# Side-chain replacements in a minibinder against ParA

A tyrosine on a helix of the bacterial chromosome partitioning protein ParA stood out in a binding site otherwise rich in arginine. An 88-residue minibinder against this site was varied stepwise, and each variant was compared with the baseline, the best design up to that point. All structures and binding effects described here were computed, and none was measured.

Target sequence: MARSEGPLVVCVINLKGGVGKSTIAALLARRAYSQRRKDVLAIDIDPQANLSQALMRTQYNTFLNNREPSIVEVFAGYRPPGQSRRGASGLGATDVAYTVLGDEQRSLQLIPSRFDFSDNLTQSVRPDPRVLARFLSAEFQQKDLILIDCAPTESVLTRAAYHASGLVLVPVKPEYFATIGFPLLRESLTDFSSQNRGHTIQVAGVVINNGFYHGGNNGGPEKTRALAEIRAEAARNGWHVFAREIPFSRGFPKMMRGDNSYSGNADMFYQFADEFFSRIGM

Starting binder sequence: MLDKFYKSFLSPYEVKLIEGFEDTKLKNELGIPDNKEDIKVEFISFVDIVSFSLDDVSDEQIEKFIERVENSEELLNFIVKIFKESKK

Backbone model:
């Protein structure tokens, strides 16, 4: 599953919103940097900029106010250097990558998104969907892991993420209609692959983002049905489902089961992260 | 035991977060480096993971606490000390 050349590139996507995609991407990026000691690039291509805000926090407002370069400049301004094109690129890694953590030896970097990204796409000539892949190939080959946070809608940005990625991570919540996005994503990937036969992209797996605390046997009949549906639909698509689940849920009763429920939730995420990194060859 | 001076200056939920981080079963088995920057990153991730379980705490309160962790050497040093000593 892992590629032997250059970074592992994973896009995090579900064509159904509200599944915790940006939070998962931020946590995986930080975990890969801090625990796995990896050189990491996170890329936010969602105009909502949720990944950017999660990683930059209050610094995101300063970034916006200073009008610093972002993913918008990659799509609008990057021209590949070298043998297929005339002229040097005006854009390099240091122009758009914000260092969240670390230094030139090992870092977590982010290419942020901006709220006006969607407006720029609708007002300009259609961007080249391969531009992101070419930019990453030229500027970020030294990275161990690249995580791309995709908008939950089918778009030219989604195709750009596919061109740049070898792997797909699919978050899903175990709720009614949990798998409505799976046929859409399968079609999207199938259409992309049929039109781009030289590029391999695979679903690394589906991760269940559980809205409930897992410190006990907390599963209602609706969650049980949703989990069965998720597993059945993933099996129909040939998609792996990670054994470990993510315990993101506001309002979980925590003190009624013991005084250390906080550490239990973190342990559950760490177990998923270990499973994910192992599966992708990290 | 936590330092009682820091408990006097931290809210109950902040104390619970620091104690929860200390208590994580996997902190040393996951190969977490023993340096201050990586411990800070792991603490912030821990808070992000578990903040959903804090009924009485707003998103704004959590973000302000994380900002304090990022900007206060004294608070970070306290968290690192607690984490490295692993005392209950």
């Amino acid at each position: 599953m892992a590629r032997s050349e250059g970074p592992l590139v994973v896009c995090v996507i579900n064509l159904k919103g509200g599944v915790g995609k940006s939070t998962i991407a931020a946590l995986l990026a930080r975990r890969a940097y801090s625990q796995r000691r990896k050189d990491v690039l996170a890329i936010d291509i969602d105009p909502q900029a949720n990944l950017s805000q999660a990683l930059m926090r209050t610094q995101y407002n300063t970034f916006l106010n200073n009008r610093e370069p972002s993913i918008v400049e990659v799509f609008a301004g990057y021209r590949p250097p070298g043998q297929s094109r005339r002229g040097a690129s005006g854009l390099g890694a240091t122009d758009v990558a914000y260092t969240v953590l670390g230094d030139e030896q090992r870092s977590l970097q982010l290419i942020p998104s901006r709220f006006d990204f969607s407006d720029n796409l609708t007002q300009s000539v259609r961007p080249d969907p391969r531009v992101l892949a070419r930019f990453l190939s030229a500027e970020f080959q030294q990275k161990d892991l690249i995580l791309i946070d995709c908008a939950p809608t089918e778009s030219v940005l989604t195709r750009a993420a596919y061109h740049a990625s070898g792997l797909v991570l699919v978050p899903v919540k175990p709720e009614y209609f949990a798998t409505i996005g799976f046929p859409l994503l399968r079609e999207s990937l199938t259409d992309f692959s049929s039109q781009n036969r030289g590029h391999t992209i695979q679903v690394a797996g589906v991760v269940i983002n559980n809205g409930f605390y897992h410190g006990g046997n907390n599963g209602g009949p609706e969650k049980t049905r949703a989990l069965a549906e998720i597993r059945a639909e993933a099996a129909r698509n040939g998609w792996h489902v990670f054994a470990r689940e993510i315990p993101f849920s506001r309002g979980f009763p925590k003190m009624m089961r013991g005084d250390n429920s906080y550490s239990g939730n973190a342990d559950m995420f760490y177990q998923f992260a270990d499973e994910f990194f192992s599966r992708i060859g990290m | 035991m936590l330092d009682k001076f820091y408990k006097s200056f931290l809210s109950p939920y902040e104390v619970k977060l620091i104690e929860g981080f200390e208590d994580t079963k996997l902190k040393n088995e996951l190969g977490i480096p023993d340096n201050k920057e990586d411990i800070k990153v792991e603490f912030i991730s821990f808070v992000d993971i578990v903040s959903f379980s804090l009924d009485d705490v707003s998103d704004e309160q959590i973000e302000k606490f994380i900002e304090r962790v990022e900007n206060s050497e004294e608070l970070l040093n306290f968290i690192v000390k607690i984490f490295k000593e692993s005392k209950k």

In the starting model, binder residues K16, F46, V50, S53 and L54 gathered around that tyrosine, Y262. The binder's third helix supplied much of the interface, including D38, E42 and D48, which paired with target arginines.

## D38Q and E42D

The variant carrying D38->Q and E42->D showed a large loss in predicted binding relative to the baseline. Binder D38 had formed salt bridges with target R37 and R106, while E42 had paired with target R31 and hydrogen-bonded to S34. The variant could not be placed reliably on the target. Glutamine removed a charge and aspartate shortened a side chain, so either could have been responsible.

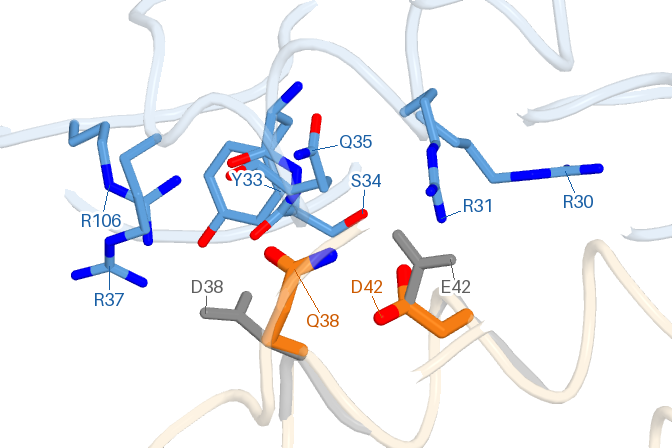
D38->Q and E42->D laid onto the earlier pose near target R31, S34, R37 and R106, with old side chains gray, new ones orange and target residues blue. Here and below, any dashes link polar atoms that lie close in one sampled model; the description keeps to bonds found in a majority of the models.

## T24Y and E42D

Predicted affinity after T24->Y and E42->D was greatly reduced. Binder T24, in a loop, had only grazed target S263, D267 and Y270, and no dependable pose emerged for the variant. The recurrence of E42->D suggested that aspartate reached target R31 poorly, although the bulky tyrosine may also have contributed.

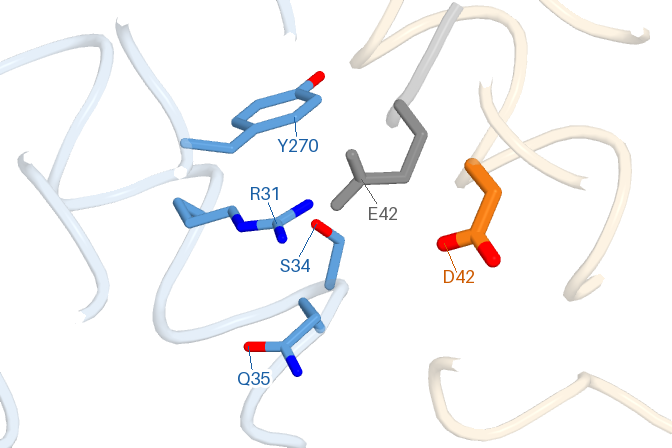
E42->D beside target R31, S34, Q35 and Y270.

## E42G

On its own, E42->G appeared to leave modelled affinity far lower. Glycine removed the side chain that had engaged target R31 and S34, and the binding mode became uncertain. Its flexibility may also have weakened the binder's third helix.

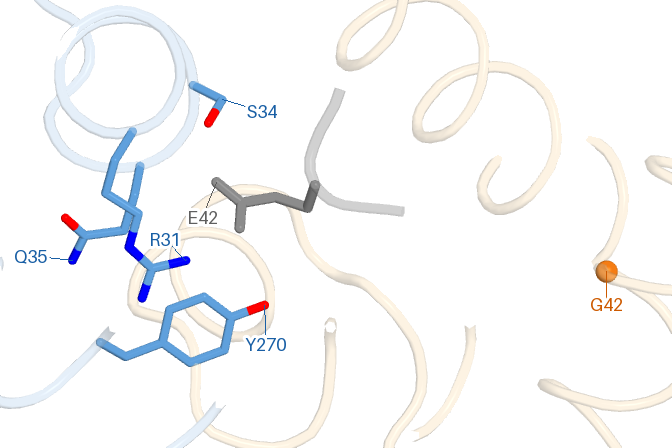
E42->G laid onto the earlier pose, with target R31, S34, Q35 and Y270.

## E70P

With E70->P, binding was expected to decrease sharply relative to the baseline. Binder E70 had made only marginal contact with target R57, yet the variant had no well-defined pose. Proline lacks the backbone hydrogen that a helix needs, so disruption of the fourth helix was a likelier cause than the lost contact. The starting design remained the baseline.

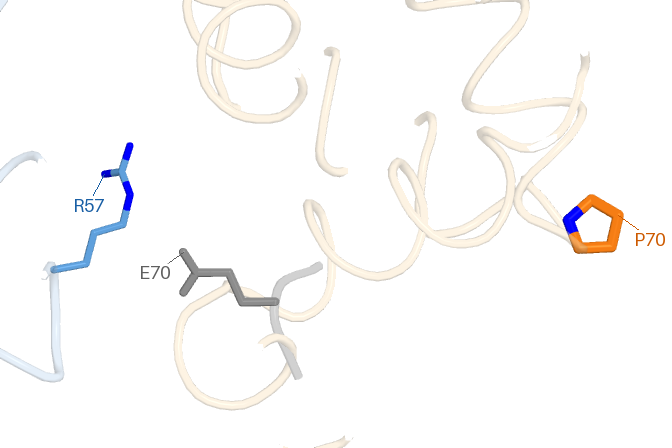
E70->P laid onto the earlier pose, near target R57.

## T24S and L54N

When T24->S and L54->N were examined together, the result was a large predicted gain over the baseline. Binder S24, like the threonine, only brushed target S263 and D267. Binder L54 had rested against target Y262, whereas N54 lightly touched Y262 and S249. Elsewhere, the backbone of binder K25 gained a hydrogen bond to target D267, and binder S53 lost one to target N265.

Smaller or more polar side chains may have let these loops settle more favorably, but the contacts did not explain the size of the gain, and neither replacement was isolated. Both were carried forward.

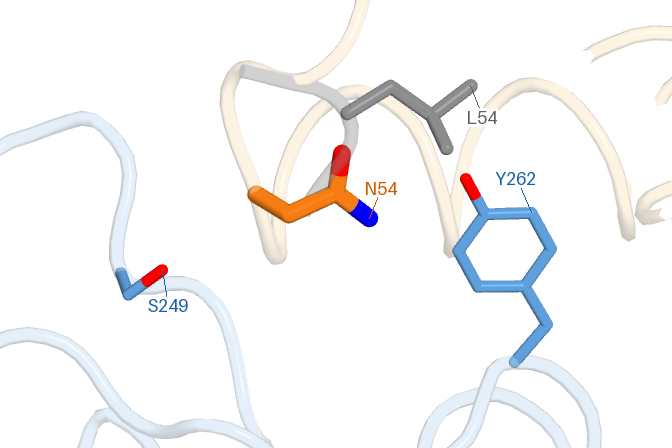
L54->N near target S249 and Y262, with the old binder laid onto the new pose.

## E63D

Computed affinity after E63->D was reduced. In the binder's fourth helix, E63 had both lain against target R57 and formed a salt bridge with it. Aspartate kept the bridge but lost the packing, suggesting that length mattered as well as charge. A new hydrogen bond from binder S53 to the backbone of target S249 did not compensate.

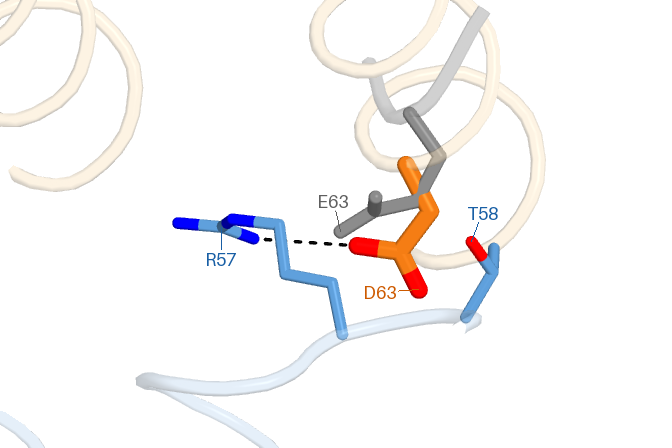
E63->D beside target R57 and T58.

## S51A

The replacement S51->A seemed to leave predicted affinity higher. Binder S51 had skimmed target R250, while alanine made no persistent target contact. Farther away, the backbone of binder K16 gained a hydrogen bond to target N260. Alanine favors helices more than serine does and may have steadied the third helix. It joined the baseline.

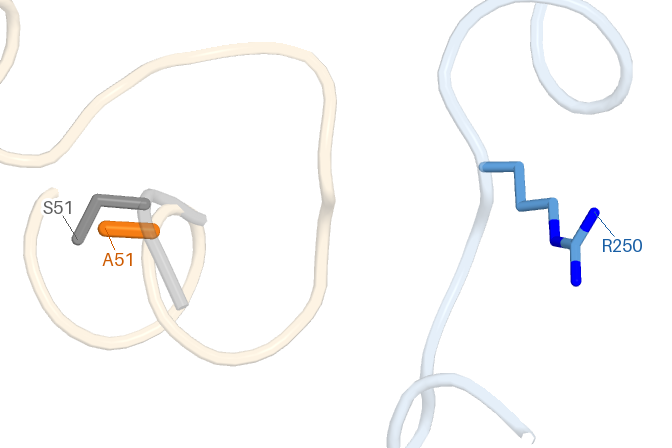
S51->A near target R250.

## F46L

Once F46->L was introduced, binding was expected to fall far below the baseline. Binder F46 had nestled against target Y262, S263 and A266, and the leucine variant yielded no trustworthy pose. Leucine is also hydrophobic, so this patch probably depended on the larger, flat aromatic ring.

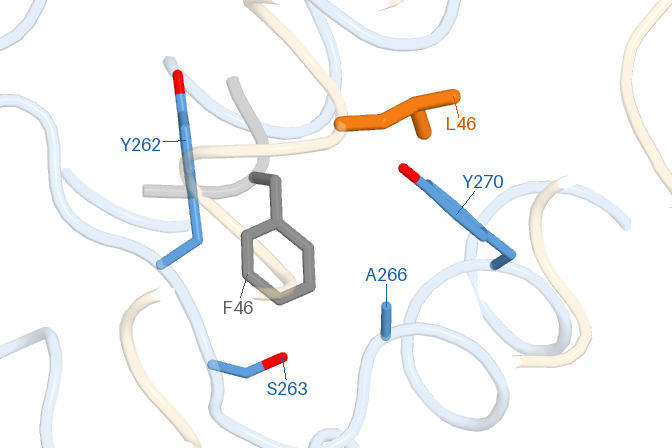
F46->L among target Y262, S263, A266 and Y270.

## E42I

Examination of the E42->I variant gave a predicted loss of binding relative to the baseline. Isoleucine gave up the salt bridge to target R31 and the hydrogen bond to S34, which it now scarcely reached. Binder D48 gained a salt bridge to target R30, while binder K16 lost its bond to target N260. Like the aspartate and glycine variants, this one pointed to a preference for a long acidic side chain, and glutamate was retained.

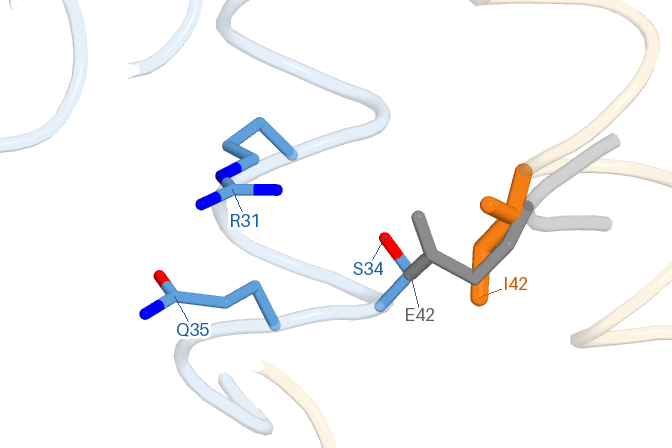
E42->I beside target R31, S34 and Q35.

## I32E and D59K

Modelled affinity after I32->E and D59->K was improved. Neither original residue had been in sustained contact with the target. In a shifted pose, binder loop residue E32 formed a backbone-to-backbone hydrogen bond with target Q35, while K59 in the fourth helix lay near target R250, a potentially repulsive pairing. Binder N28 gained hydrogen bonds to target Q35 and D274, although other contacts disappeared, including that of binder F46 with target S263.

A better-seated loop may have outweighed these costs, but the effects of the replacements could not be separated. Both entered the baseline.

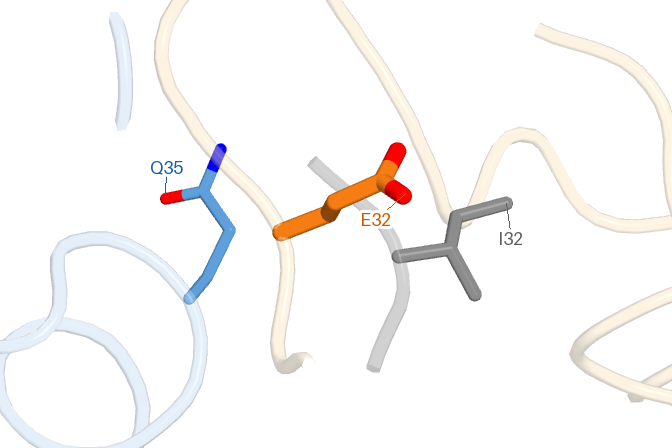
I32->E beside target Q35.

## F52E

It appeared that F52->E left predicted affinity lower. Binder F52 had pressed against target T23, F248 and R250, with backbone hydrogen bonds to S249 and R250. Glutamate kept only the T23 contact and added a hydrogen bond to target N209 as the pose shifted. Even beside an arginine, a ring seemed more useful than a negative charge, perhaps because it held the backbone in place.

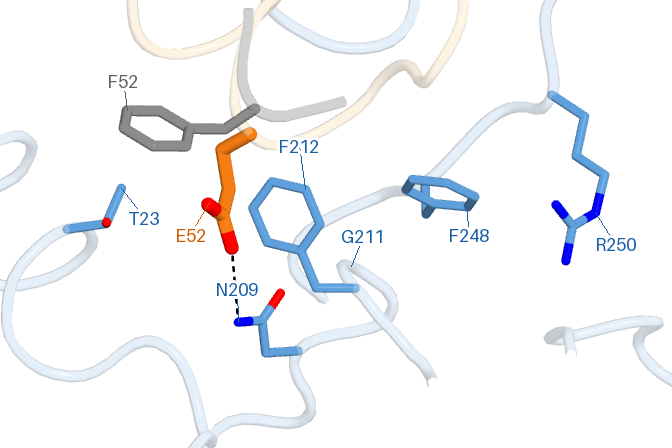
F52->E among target T23, N209, F248 and R250.

## I62V

For the I62->V variant, binding was expected to decrease relative to the baseline. Neither side chain at this position in the binder's fourth helix made lasting target contact. Nevertheless, binder N28 lost its hydrogen bonds to target Q35 and D274, while binder S24 gained one to target D267. The effect was presumably indirect, with the smaller valine altering packing within the binder.

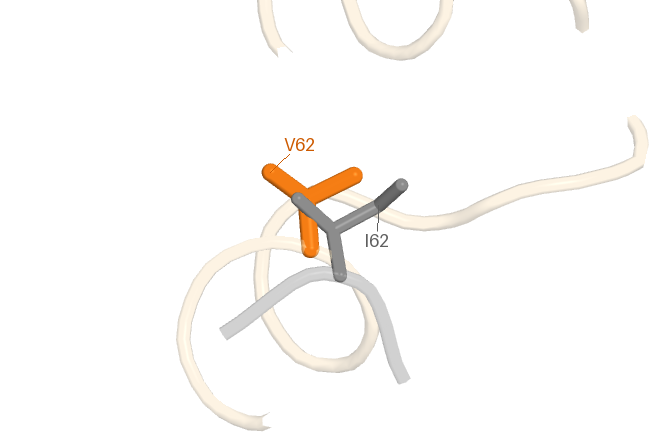
I62->V, with no target residue close enough to be drawn.

## D38E and S45V

The combination of D38->E and S45->V produced a loss in computed binding against the baseline. Binder D38 had touched target Y33 and S34, hydrogen-bonded to Y33 and bridged to R37 and R106. Glutamate kept only the R37 bridge. Binder V45 leaned on target R30, which serine had hardly touched, and the pose shifted. The shorter acid may have fitted its surroundings better, although valine could also have displaced the helix.

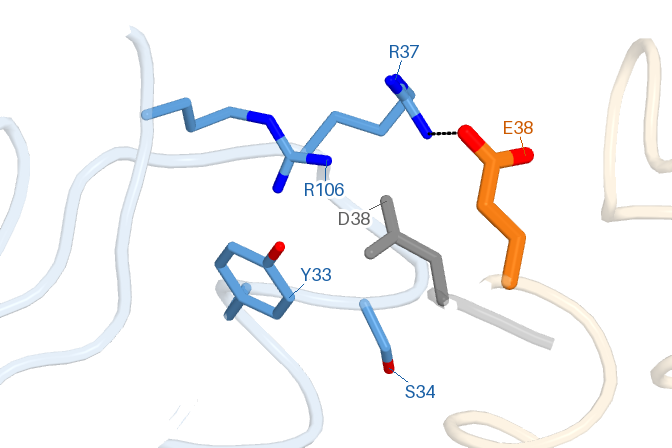
D38->E beside target Y33, S34, R37 and R106.

## V41T and I62V

Predicted affinity after V41->T and I62->V was reduced. Binder V41 had fitted against target R30, S34 and L101, whereas the more polar threonine retained only L101. Binder position 62 again made no regular target contact, and binder K25 lost its hold on target D267. Because I62->V had been unfavorable alone, the cost of threonine remained uncertain.

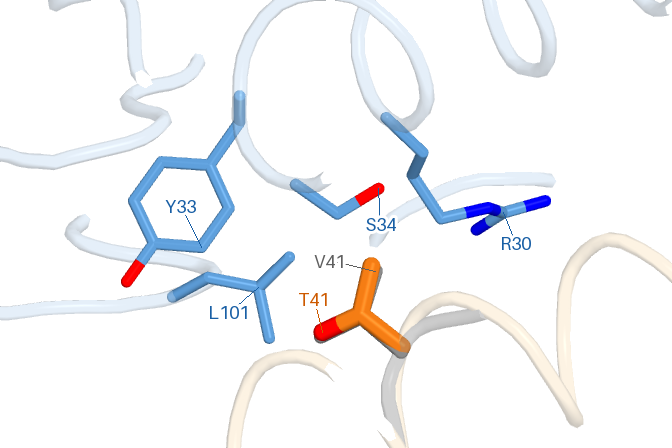
V41->T among target R30, Y33, S34 and L101.

## The resulting design and the preferences of the site

The best design combined T24->S, I32->E, S51->A, L54->N and D59->K. It was predicted to bind far better than the starting design, and its interface was modelled with confidence.

Final binder sequence: MLDKFYKSFLSPYEVKLIEGFEDSKLKNELGEPDNKEDIKVEFISFVDIVAFSNDDVSKEQIEKFIERVENSEELLNFIVKIFKESKK

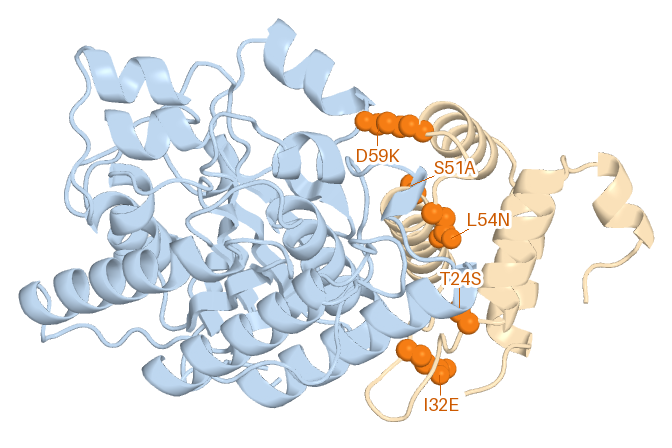
The whole final complex, with the target pale blue, the binder pale orange and side chains that differ from the start as orange spheres.

The predictions favored a binder that combined aromatic packing with acids of suitable length. Binder F46 suited the patch at target Y262 and A266, and binder F52 suited target T23, F248 and R250. Glutamate was favored at binder positions 42 and 63, facing target R31 and R57 respectively. Support for binder D38, beside target R37 and R106, and for binder V41, against target L101, came only from paired replacements. Binder D48 and the hydrophobic I49 and V50 also carried the interface but were never varied.

Predicted gains came from the margins of this core: alanine at binder position 51, and replacement pairs that placed serine, glutamate and asparagine at loop positions 24, 32 and 54. The predictions disfavored removing the interface rings, shortening or neutralizing the arginine-facing glutamates, trimming binder I62 and putting proline into the fourth helix.